User: The target is a NUDIX hydrolase from Bacillota: MEHKTPKHIVAVAGYLTNEKDEVLLTKVHWRADTWELPGGQVEEGEALDQAVCREIKEETGLTVKPIGITGVYYNTSMHILAVVFKVAYVSGEIKIQSE

The starting antibody Fv, numbered sequentially along each chain: VH: EVQLVQSGAEVKKPGASVKVSCKASGYFFKLRVLYWVRQAPGQGLEWIGEIDPRDGITNFNEKFKSRATLTVDTSTSTAYLELSSLRSEDTAVYYCARLGDSEYWGQGTLVTVSS VL: DIQMTQSPSSLSASVGDRVTITCKASQNVLDLFAWFQQKPGKAPKGLIYSATNLDSGVPSRFSGSGSGTDFTLTISSLQPEDFATYYCQQNLYTPMTFGQGTKVEIK

The two are predicted to dock like this:
């Protein structure tokens, strides 16, 4: 008996706050210019921790460390498993992108 | 100026507990994770765990998880490591550290466990 | 657990020498990687954070390079105060792990 393995997109996002309890957000153009947590798809062979750090670095310029998972969500229509990490600042300066 | 100042040396017997403090100054205490690391005589460094002062969330090296407790007192900007059921192999210098940009280490606390 | 393998474990060098120390991580640690120095009886001192950035107050003769799995610390012209043990460290994966150390001694 042959079984075809179900496939799902895995996405990650990072939750980072500053000293004023403000959450870092990025503007997402492909979703009607909404503000969302920094993140993106996990690539093949990539650990989730690695993915969230990479995405945050690419989008904000920051080096962050994952501290723990704050939520796991599934979008049944898009077949997306989203994992939200709490992350901690390590280094860098936020690169602000004008739209 | 960032400083991490630790409590003084301790001598303990096997089976006892020790509580090491780490008082932070010169930065927003809740902003950065605080790490605990130890170094046995003549040995390398060993991570014990970390704590986020903002909400008290901790991660531990599995080796210590059953015996170690990390806490913070944000009103005094002080972190604490408590290690229970001490053994002679727990003899080490214990450090607190803030890692990343920039790195700061406490001066270390020698804990000696001997009968 | 991520193994951090330093090479060499020790070396002898003279003042003015160029010294290179390498560290290999068993898995990709991105740039969550640091180098630090430790002298006998003293606490560690940060040198390089995030793989390539010079920590505050560290002389420019120190530099870090690499990302992912292969990292290098270079001291361009060794000074008398640089004789110490050097450690690499990764902080992406739990447990945070350190290299075994590289002792730099006077020749």
């Amino acid at each position: 008996m042959e079984h075809k393995t179900p496939k799902h997109i895995v996405a990650v996002a990072g939750y980072l706050t500053n000293e004023k309890d403000e959450v870092l957000l990025t503007k997402v153009h492909w979703r009607a210019d909404t503000w969302e947590l920094p993140g993106g798809q996990v690539e093949e062979g990539e650990a989730l921790d690695q993915a969230v750090c990479r995405e945050i670095k690419e989008e904000t310029g920051l080096t962050v460390k994952p501290i723990g998972i704050t939520g796991v969500y599934y979008n049944t229509s898009m077949h997306i498993l989203a994992v939200v990490f709490k992350v901690a600042y390590v280094s860098g300066e936020i690169k602000i992108q004008s739209e | 100026e960032v400083q991490l100042v630790q409590s003084g040396a301790e001598v303990k017997k096997p089976g006892a507990s020790v509580k090491v403090s780490c008082k932070a100054s010169g930065y927003f205490f809740k902003l950065r994770v605080l790490y605990w690391v130890r170094q046995a005589p003549g040995q390398g460094l060993e991570w014990i765990g970390e704590i986020d002062p903002r909400d008290g969330i901790t991660n531990f090296n599995e080796k210590f998880k059953s015996r170690a407790t990390l806490t913070v007192d944000t009103s005094t900007s002080t972190a604490y490591l408590e290690l229970s059921s001490l053994r002679s192999e727990d003899t080490a210098v214990y450090y607190c550290a803030r890692l990343g940009d920039s790195e700061y280490w406490g001066q270390g606390t020698l804990v000696t466990v001997s009968s | 657990d991520i193994q951090m393998t330093q090479s060499p474990s020790s070396l002898s060098a003279s003042v003015g020498d160029r010294v290179t120390i390498t560290c290999k991580a068993s898995q990709n640690v991105l740039d969550l990687f640091a180098w630090f120095q430790q002298k006998p009886g003293k606490a560690p001192k940060g040198l390089i954070y995030s793989a390539t950035n010079l920590d505050s107050g560290v002389p420019s003769r120190f530099s870090g390079s690499g990302s992912g799995t292969d990292f290098t610390l270079t001291i361009s012209s060794l000074q008398p105060e640089d004789f110490a043990t050097y450690y690499c460290q990764q902080n992406l994966y739990t447990p945070m792990t350190f290299g075994q150390g590289t002792k730099v001694e006077i020749k």

Reply: Every structure and binding effect here is a computer prediction, not a measurement.

User: The first step mutates VL L to T at position 30 and D to L at 31. L30 rests against target Q50 and C53; D31 salt-bridges target K57 and hydrogen-bonds T63. What is the predicted binding consequence?

Reply: None, so the parent sequence stays. VL T30 keeps only Q50, and L31 hardly reaches its partners. VL L32 gains target V64 and V90, which may compensate.

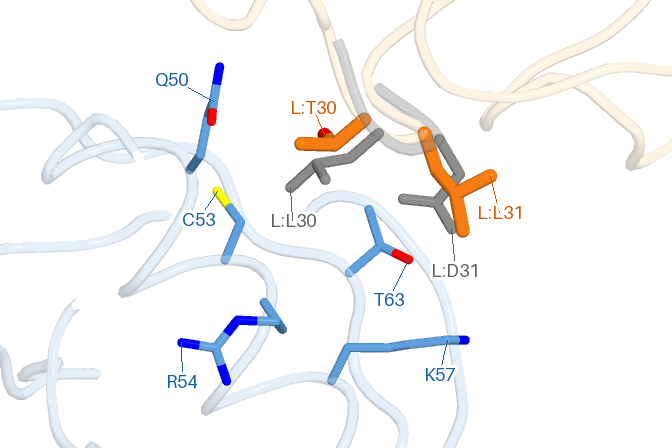
VL L to T at 30 and D to L at 31 near target Q50, C53, K57 and T63, with old side chains gray, new ones orange and target residues blue. Throughout, dashed lines are the polar contacts of just the one model drawn; the discussion ignores those that don't recur across predictions.

User: Next, VH F to T at position 28 and R to S at 54. F28 has no lasting contact; R54 bonds to target T17, N18 and D21. Is this predicted to improve binding, or is it a liability?

Reply: It improves predicted binding and becomes the parent sequence. VH T28 meets target E19, S54 hydrogen-bonds target K86, and VH K30 now engages E19 and D21. That lysine may substitute for the arginine, though either mutation could explain the gain.

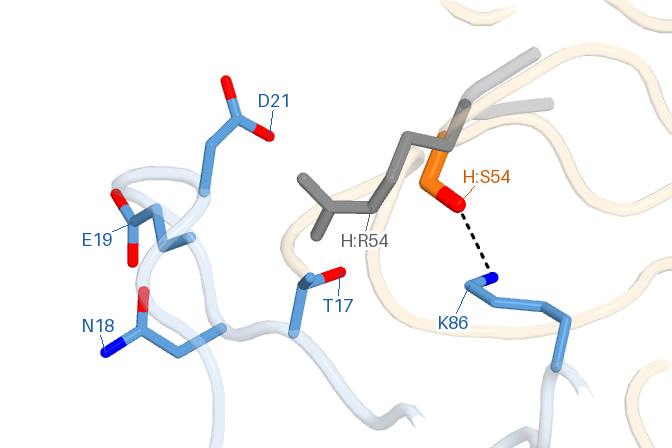
VH R to S at 54 near target T17, N18, D21 and K86.

User: Now VH V to A at position 33 and D to E at 55, with VL Y to E at 93. V33 grazes target I67 and A88, D55 salt-bridges K86, and Y93 contacts A47 and D49. Is predicted binding impaired?

Reply: No, it is left intact, and the parent sequence stays. VH A33 only brushes A88, E55 trades the salt bridge for a hydrogen bond to target Y15, and VL E93 sits near the like-charged D49. New packing by VH L99 on target K65 and V90 may offset these costs.

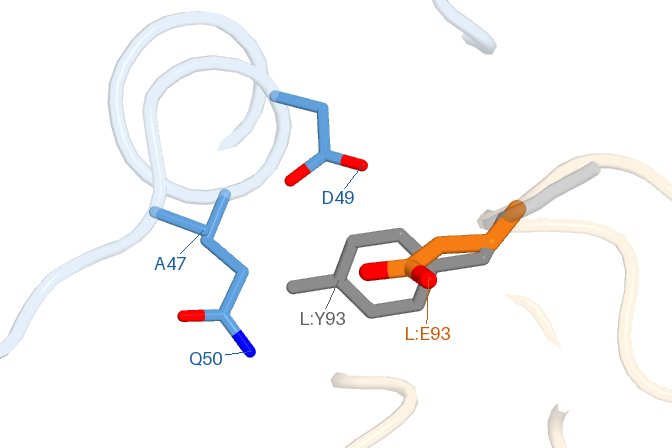
VL Y to E at 93 near target A47, D49 and Q50.

User: VH I to A at position 57 comes with VL L to Q at 92. I57 lies against target I67 and K86, L92 against D49 and P66. The predicted consequence?

Reply: Decline, and a large one. No reliable binding arrangement emerges, so the new contacts are unknown. Both mutations remove hydrophobic surface that probably helps seat the antibody.

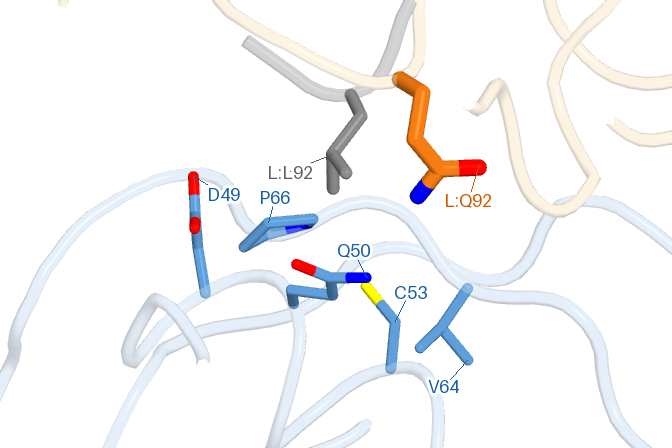
VL L to Q at 92 near target D49, C53 and P66.

User: Take VH Y to R at position 35 and N to G at 59, plus VL Y to W at 93. Y35 contacts target K65, N59 hydrogen-bonds the I67 backbone, and Y93 touches A47 and D49. Predicted improvement or liability?

Reply: A major predicted liability. VL W93 adds target Q50, but VH G59 loses the hydrogen bond and R35 scarcely touches K65. Placing a positive charge near that lysine may contribute.

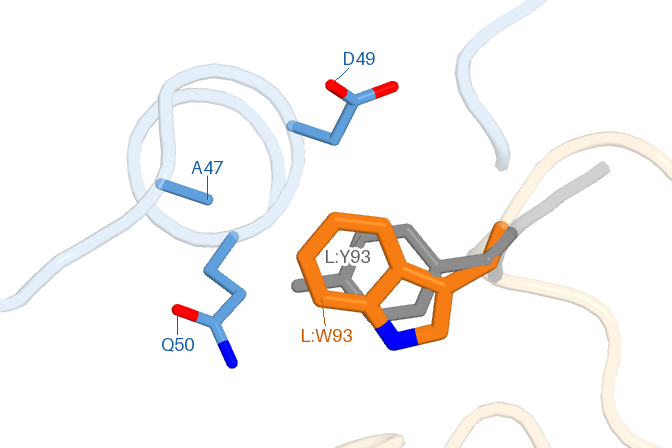
VL Y to W at 93 near target A47, D49 and Q50.

User: This step pairs VH Y to R at position 35 with D to E at 101. Y35 contacts target K65; D101 shares a backbone hydrogen bond with V90 and touches S91. Is binding expected to suffer?

Reply: Yes, severely. VH E101 keeps its contacts and adds a hydrogen bond to target Y89. R35 loses K65, as does the VL N91 side-chain hydrogen bond, making the arginine the likelier cause.

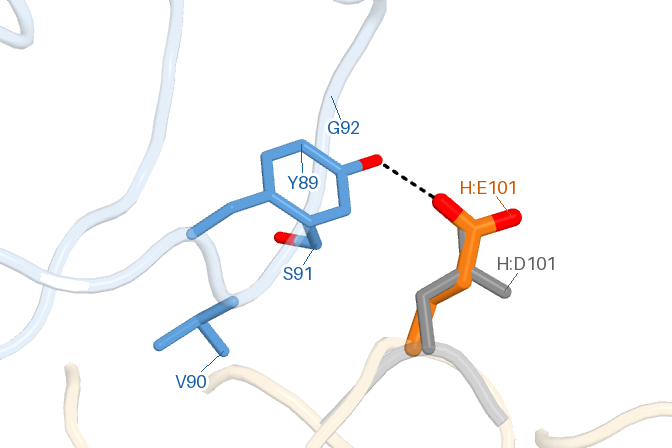
VH D to E at 101 near target Y89, V90 and S91.

User: What about VH K to T at position 30 and L to G at 31? K30 engages target E19 and D21; L31 touches N18 and E19. A verdict on the predicted effect?

Reply: None; the parent sequence stays. Neither new residue holds a contact, suggesting that this target loop offers optional support.

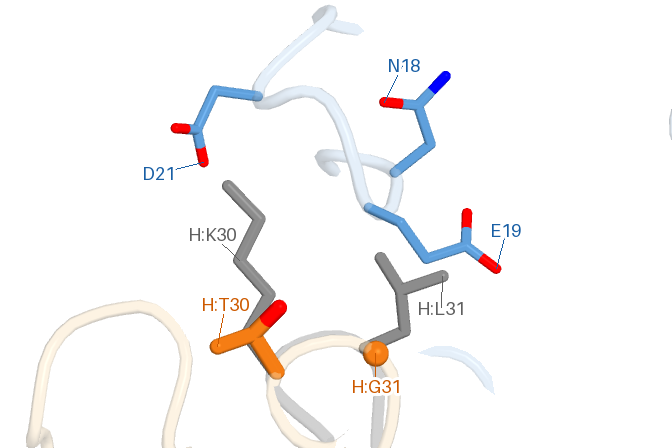
VH K to T at 30 and L to G at 31 near target N18, E19 and D21.

User: Next come VH D to L at position 52 and N to I at 59, with VL L to Y at 30. D52 salt-bridges target K86, N59 bonds to the I67 backbone, and L30 touches Q50. Does the prediction show a benefit or a liability?

Reply: A liability. Both new VH residues lean on I67, while VL Y30 shifts to target C53 and R54. The hydrophobic packing probably cannot replace the lost polar bonds.

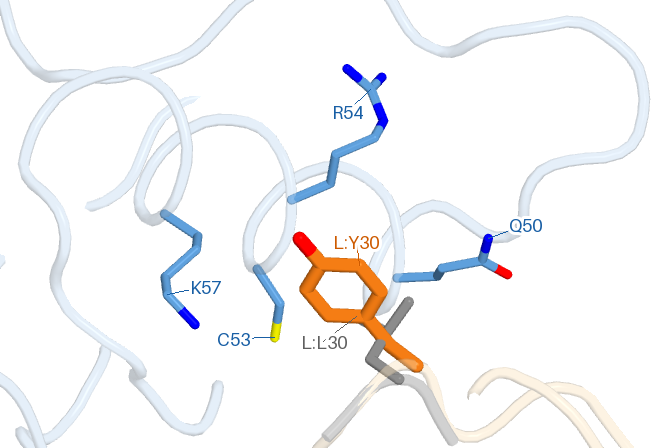
VL L to Y at 30 near target Q50, C53 and R54.

User: In VL, try N to E at position 91 and L to K at 92. N91 hydrogen-bonds target K65 through backbone and side chain; L92 contacts D49 and P66. Does this impair modelled binding?

Reply: Yes, greatly. VL K92 salt-bridges D49 but leaves P66, and E91 keeps only the backbone bond to K65. Charges may be costly to bury here, even beside opposite ones.

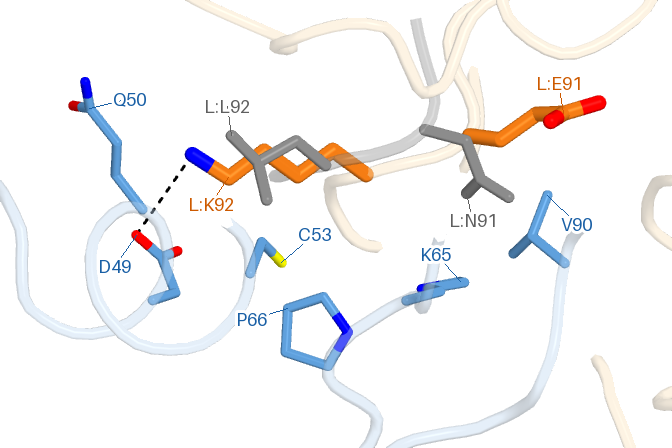
VL N to E at 91 and L to K at 92 near target D49, K65 and P66.

User: Now VH L to M at position 31, S to A at 54 and D to E at 101. These contact target N18 and E19, K86, and V90 and S91, respectively. The predicted consequence?

Reply: None, so the parent sequence remains. VH M31 preserves its contacts, A54 loses K86, and E101 adds hydrogen bonds to target Y89 and G92. Glutamate seems tolerable, which further implicates VH R35 in the earlier pairing.

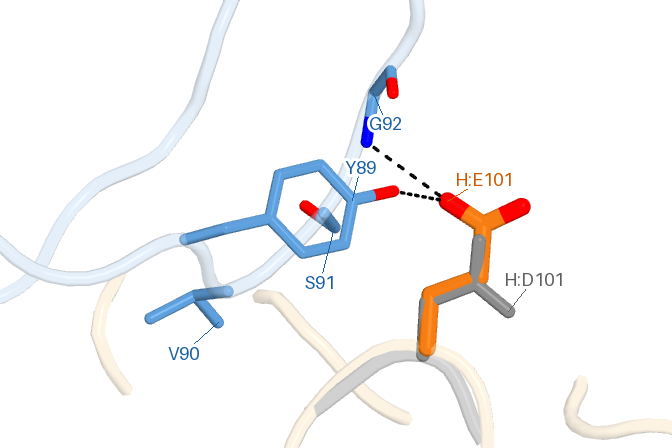
VH D to E at 101 near target Y89, V90, S91 and G92.

User: Consider VH D to N at position 52, with VL S to G at 50 and Y to G at 93. D52 salt-bridges target K86, S50 hydrogen-bonds target S91, and Y93 contacts A47 and D49. Expected to help or hurt?

Reply: Expected to hurt badly, with no dependable model of the complex. Removing a charge, a hydroxyl and a ring may weaken three separate patches at once.

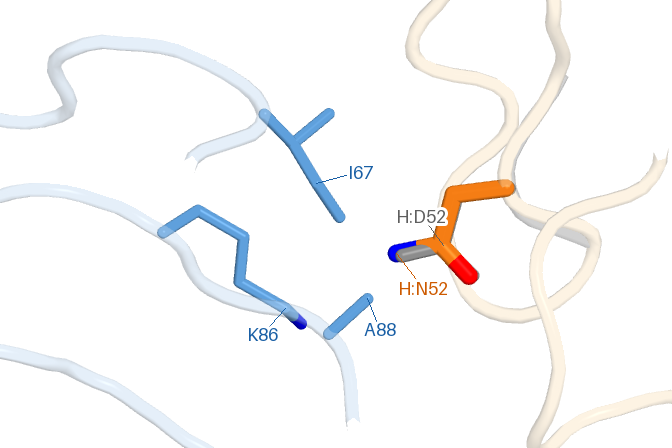
VH D to N at 52 near target I67, K86 and A88.

User: Next is VH D to E at position 55 and N to Y at 59. D55 salt-bridges target K86; N59 bonds to the I67 backbone. Is predicted binding impaired?

Reply: Yes. VH E55 again exchanges its salt bridge for target Y15, while Y59 still bonds to I67. VL loses contacts with target C53 and A47. Since E55 appeared in a neutral step, the bulky tyrosine may be shifting the fit.

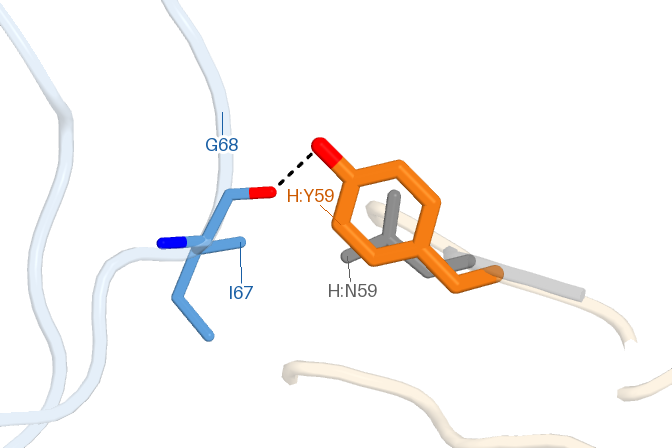
VH N to Y at 59 near target I67 and G68.

User: This step has VH T to A at position 28 and D to L at 101, plus VL N to E at 28. T28 touches target E19, D101 holds V90 and S91, and N28 hydrogen-bonds Q50 through its backbone. A verdict on the predicted effect?

Reply: Decline. Both new VH residues retain their contacts, but VL E28 loses the Q50 bond and VH K30 leaves E19. The contacts don't single out a cause.

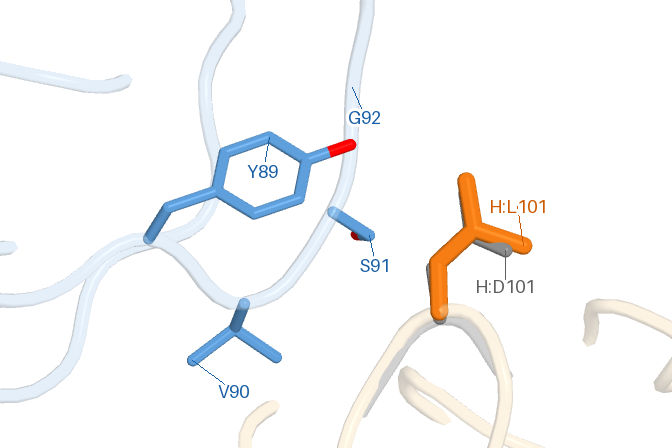
VH D to L at 101 near target Y89, V90 and S91.

User: How about VH Y to I at position 35 and VL L to Y at 30? They touch target K65 and Q50, respectively. Predicted gain or liability?

Reply: A predicted liability. VH I35 loses K65, and VL Y30 again moves to target C53 and R54. Isoleucine may lack the reach, or tyrosine may be too large beside that helix.

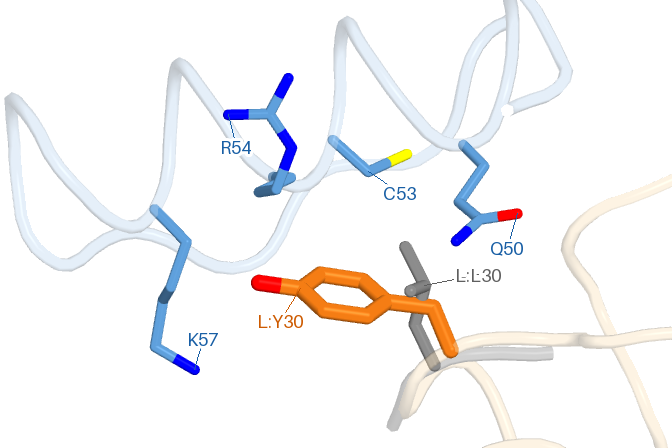
VL L to Y at 30 near target Q50, C53 and R54.

User: Now VH Y to E at position 35, with VL N to S at 28 and Y to S at 49. Y35 contacts target K65, N28 bonds to Q50, and Y49 lies against target S91. Does computed binding suffer?

Reply: Yes. VL S28 preserves the backbone bond, but S49 loses contact, and VH E35 only grazes K65 despite its opposite charge. Lost aromatic packing is a plausible reason.

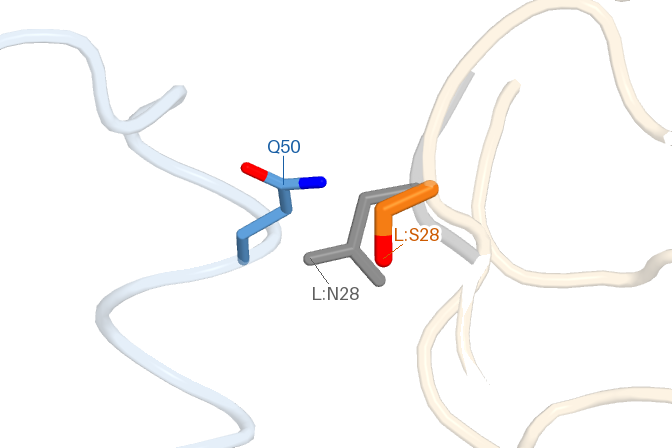
VL N to S at 28 near target Q50.

User: Take VH S to K at position 54, with VL N to S at 91 and Y to R at 93. S54 hydrogen-bonds target K86, N91 holds K65, and Y93 touches A47 and D49. The predicted consequence?

Reply: Improvement, making this the parent sequence. VH K54 bonds to the target N18 backbone and takes over the D21 salt bridge from VH K30. VL R93 salt-bridges D49, and VL S91 keeps the backbone bond to K65, where VH L99 now packs. Charge pairing at both edges probably helps, though no mutation is isolated.

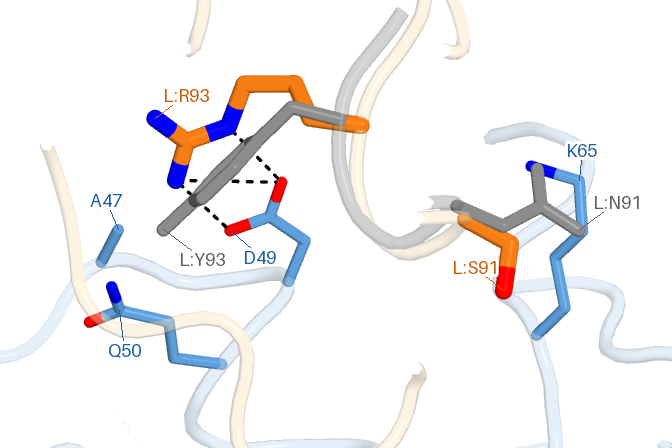
VL N to S at 91 and Y to R at 93 near target A47, D49 and K65.

User: Next, VH D to N at position 55 and VL L to V at 92. D55 salt-bridges target K86; L92 contacts D49 and P66. Is this modelled as an improvement or a liability?

Reply: A liability. Both replacements only skim their partners, probably because asparagine lacks the charge and valine the reach.

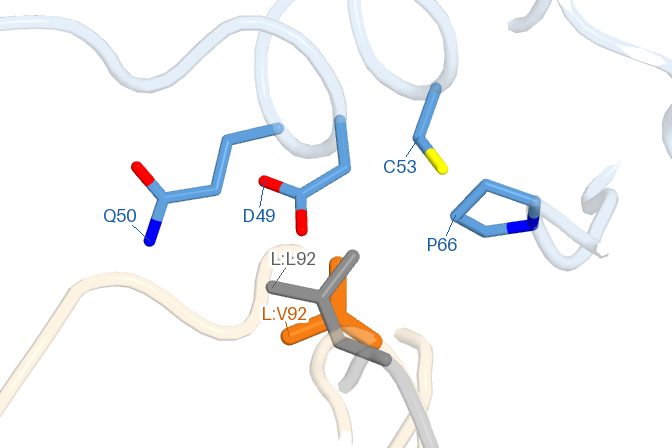
VL L to V at 92 near target D49, C53 and P66.

User: Then VH R to E at position 32 and K to N at 54, with VL L to F at 30. R32 rests on target Y89, K54 bonds to N18 and D21, and L30 contacts Q50 and C53. Is predicted binding impaired?

Reply: Yes, heavily, and no trustworthy binding arrangement emerges. Earlier designs manage with uncharged residues at VH 54, so the charge reversal or the added ring seems more suspect.

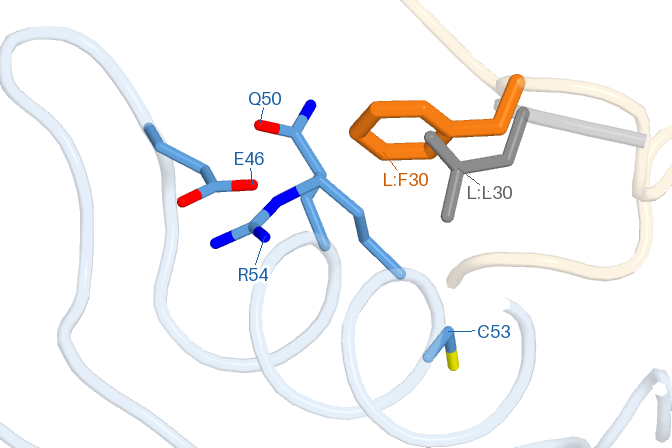
VL L to F at 30, laid onto the parent's pose, near target Q50, C53 and R54.

User: Which design is best overall?

Reply: It carries VH F to T at position 28 and R to K at 54, plus VL N to S at 91 and Y to R at 93. It is predicted to bind far better than the start, with a confidently modelled interface: VH: EVQLVQSGAEVKKPGASVKVSCKASGYTFKLRVLYWVRQAPGQGLEWIGEIDPKDGITNFNEKFKSRATLTVDTSTSTAYLELSSLRSEDTAVYYCARLGDSEYWGQGTLVTVSS VL: DIQMTQSPSSLSASVGDRVTITCKASQNVLDLFAWFQQKPGKAPKGLIYSATNLDSGVPSRFSGSGSGTDFTLTISSLQPEDFATYYCQQSLRTPMTFGQGTKVEIK

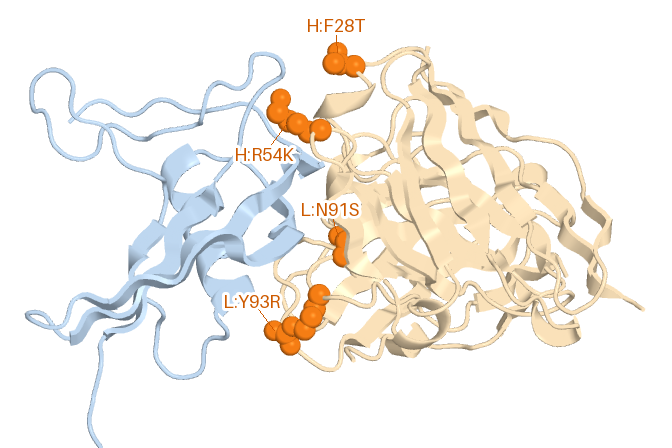
The final complex, with the target pale blue, the binder pale orange and side chains that differ from the start as orange spheres.

User: What does this target want from a binder?

Reply: Every step combines mutations, so individual preferences are inferences. The predictions favor acids facing the target's lysines: VH E50 at K65, and VH D52 and D55 at K86. At the edges they favor positive side chains, VH K54 at target D21 and VL R93 at D49.

Between these, they favor aliphatic packing: VL L92 on target P66, VH I57 on I67, and VH L99 and VL L32 on K65 and V90. Hydrogen bonds come from VH N59 to target I67, VH D101 to V90, VL S91 to K65 and VL S50 to target S91, while VH R32 and VL Y49 cover target Y89 and S91. VH 30 and 31 appear forgiving.

The predictions argue against replacing VH Y35 or N59, neutralizing VH D52 or D55, shortening VL L92 or making it polar, and putting an aromatic ring at VL 30.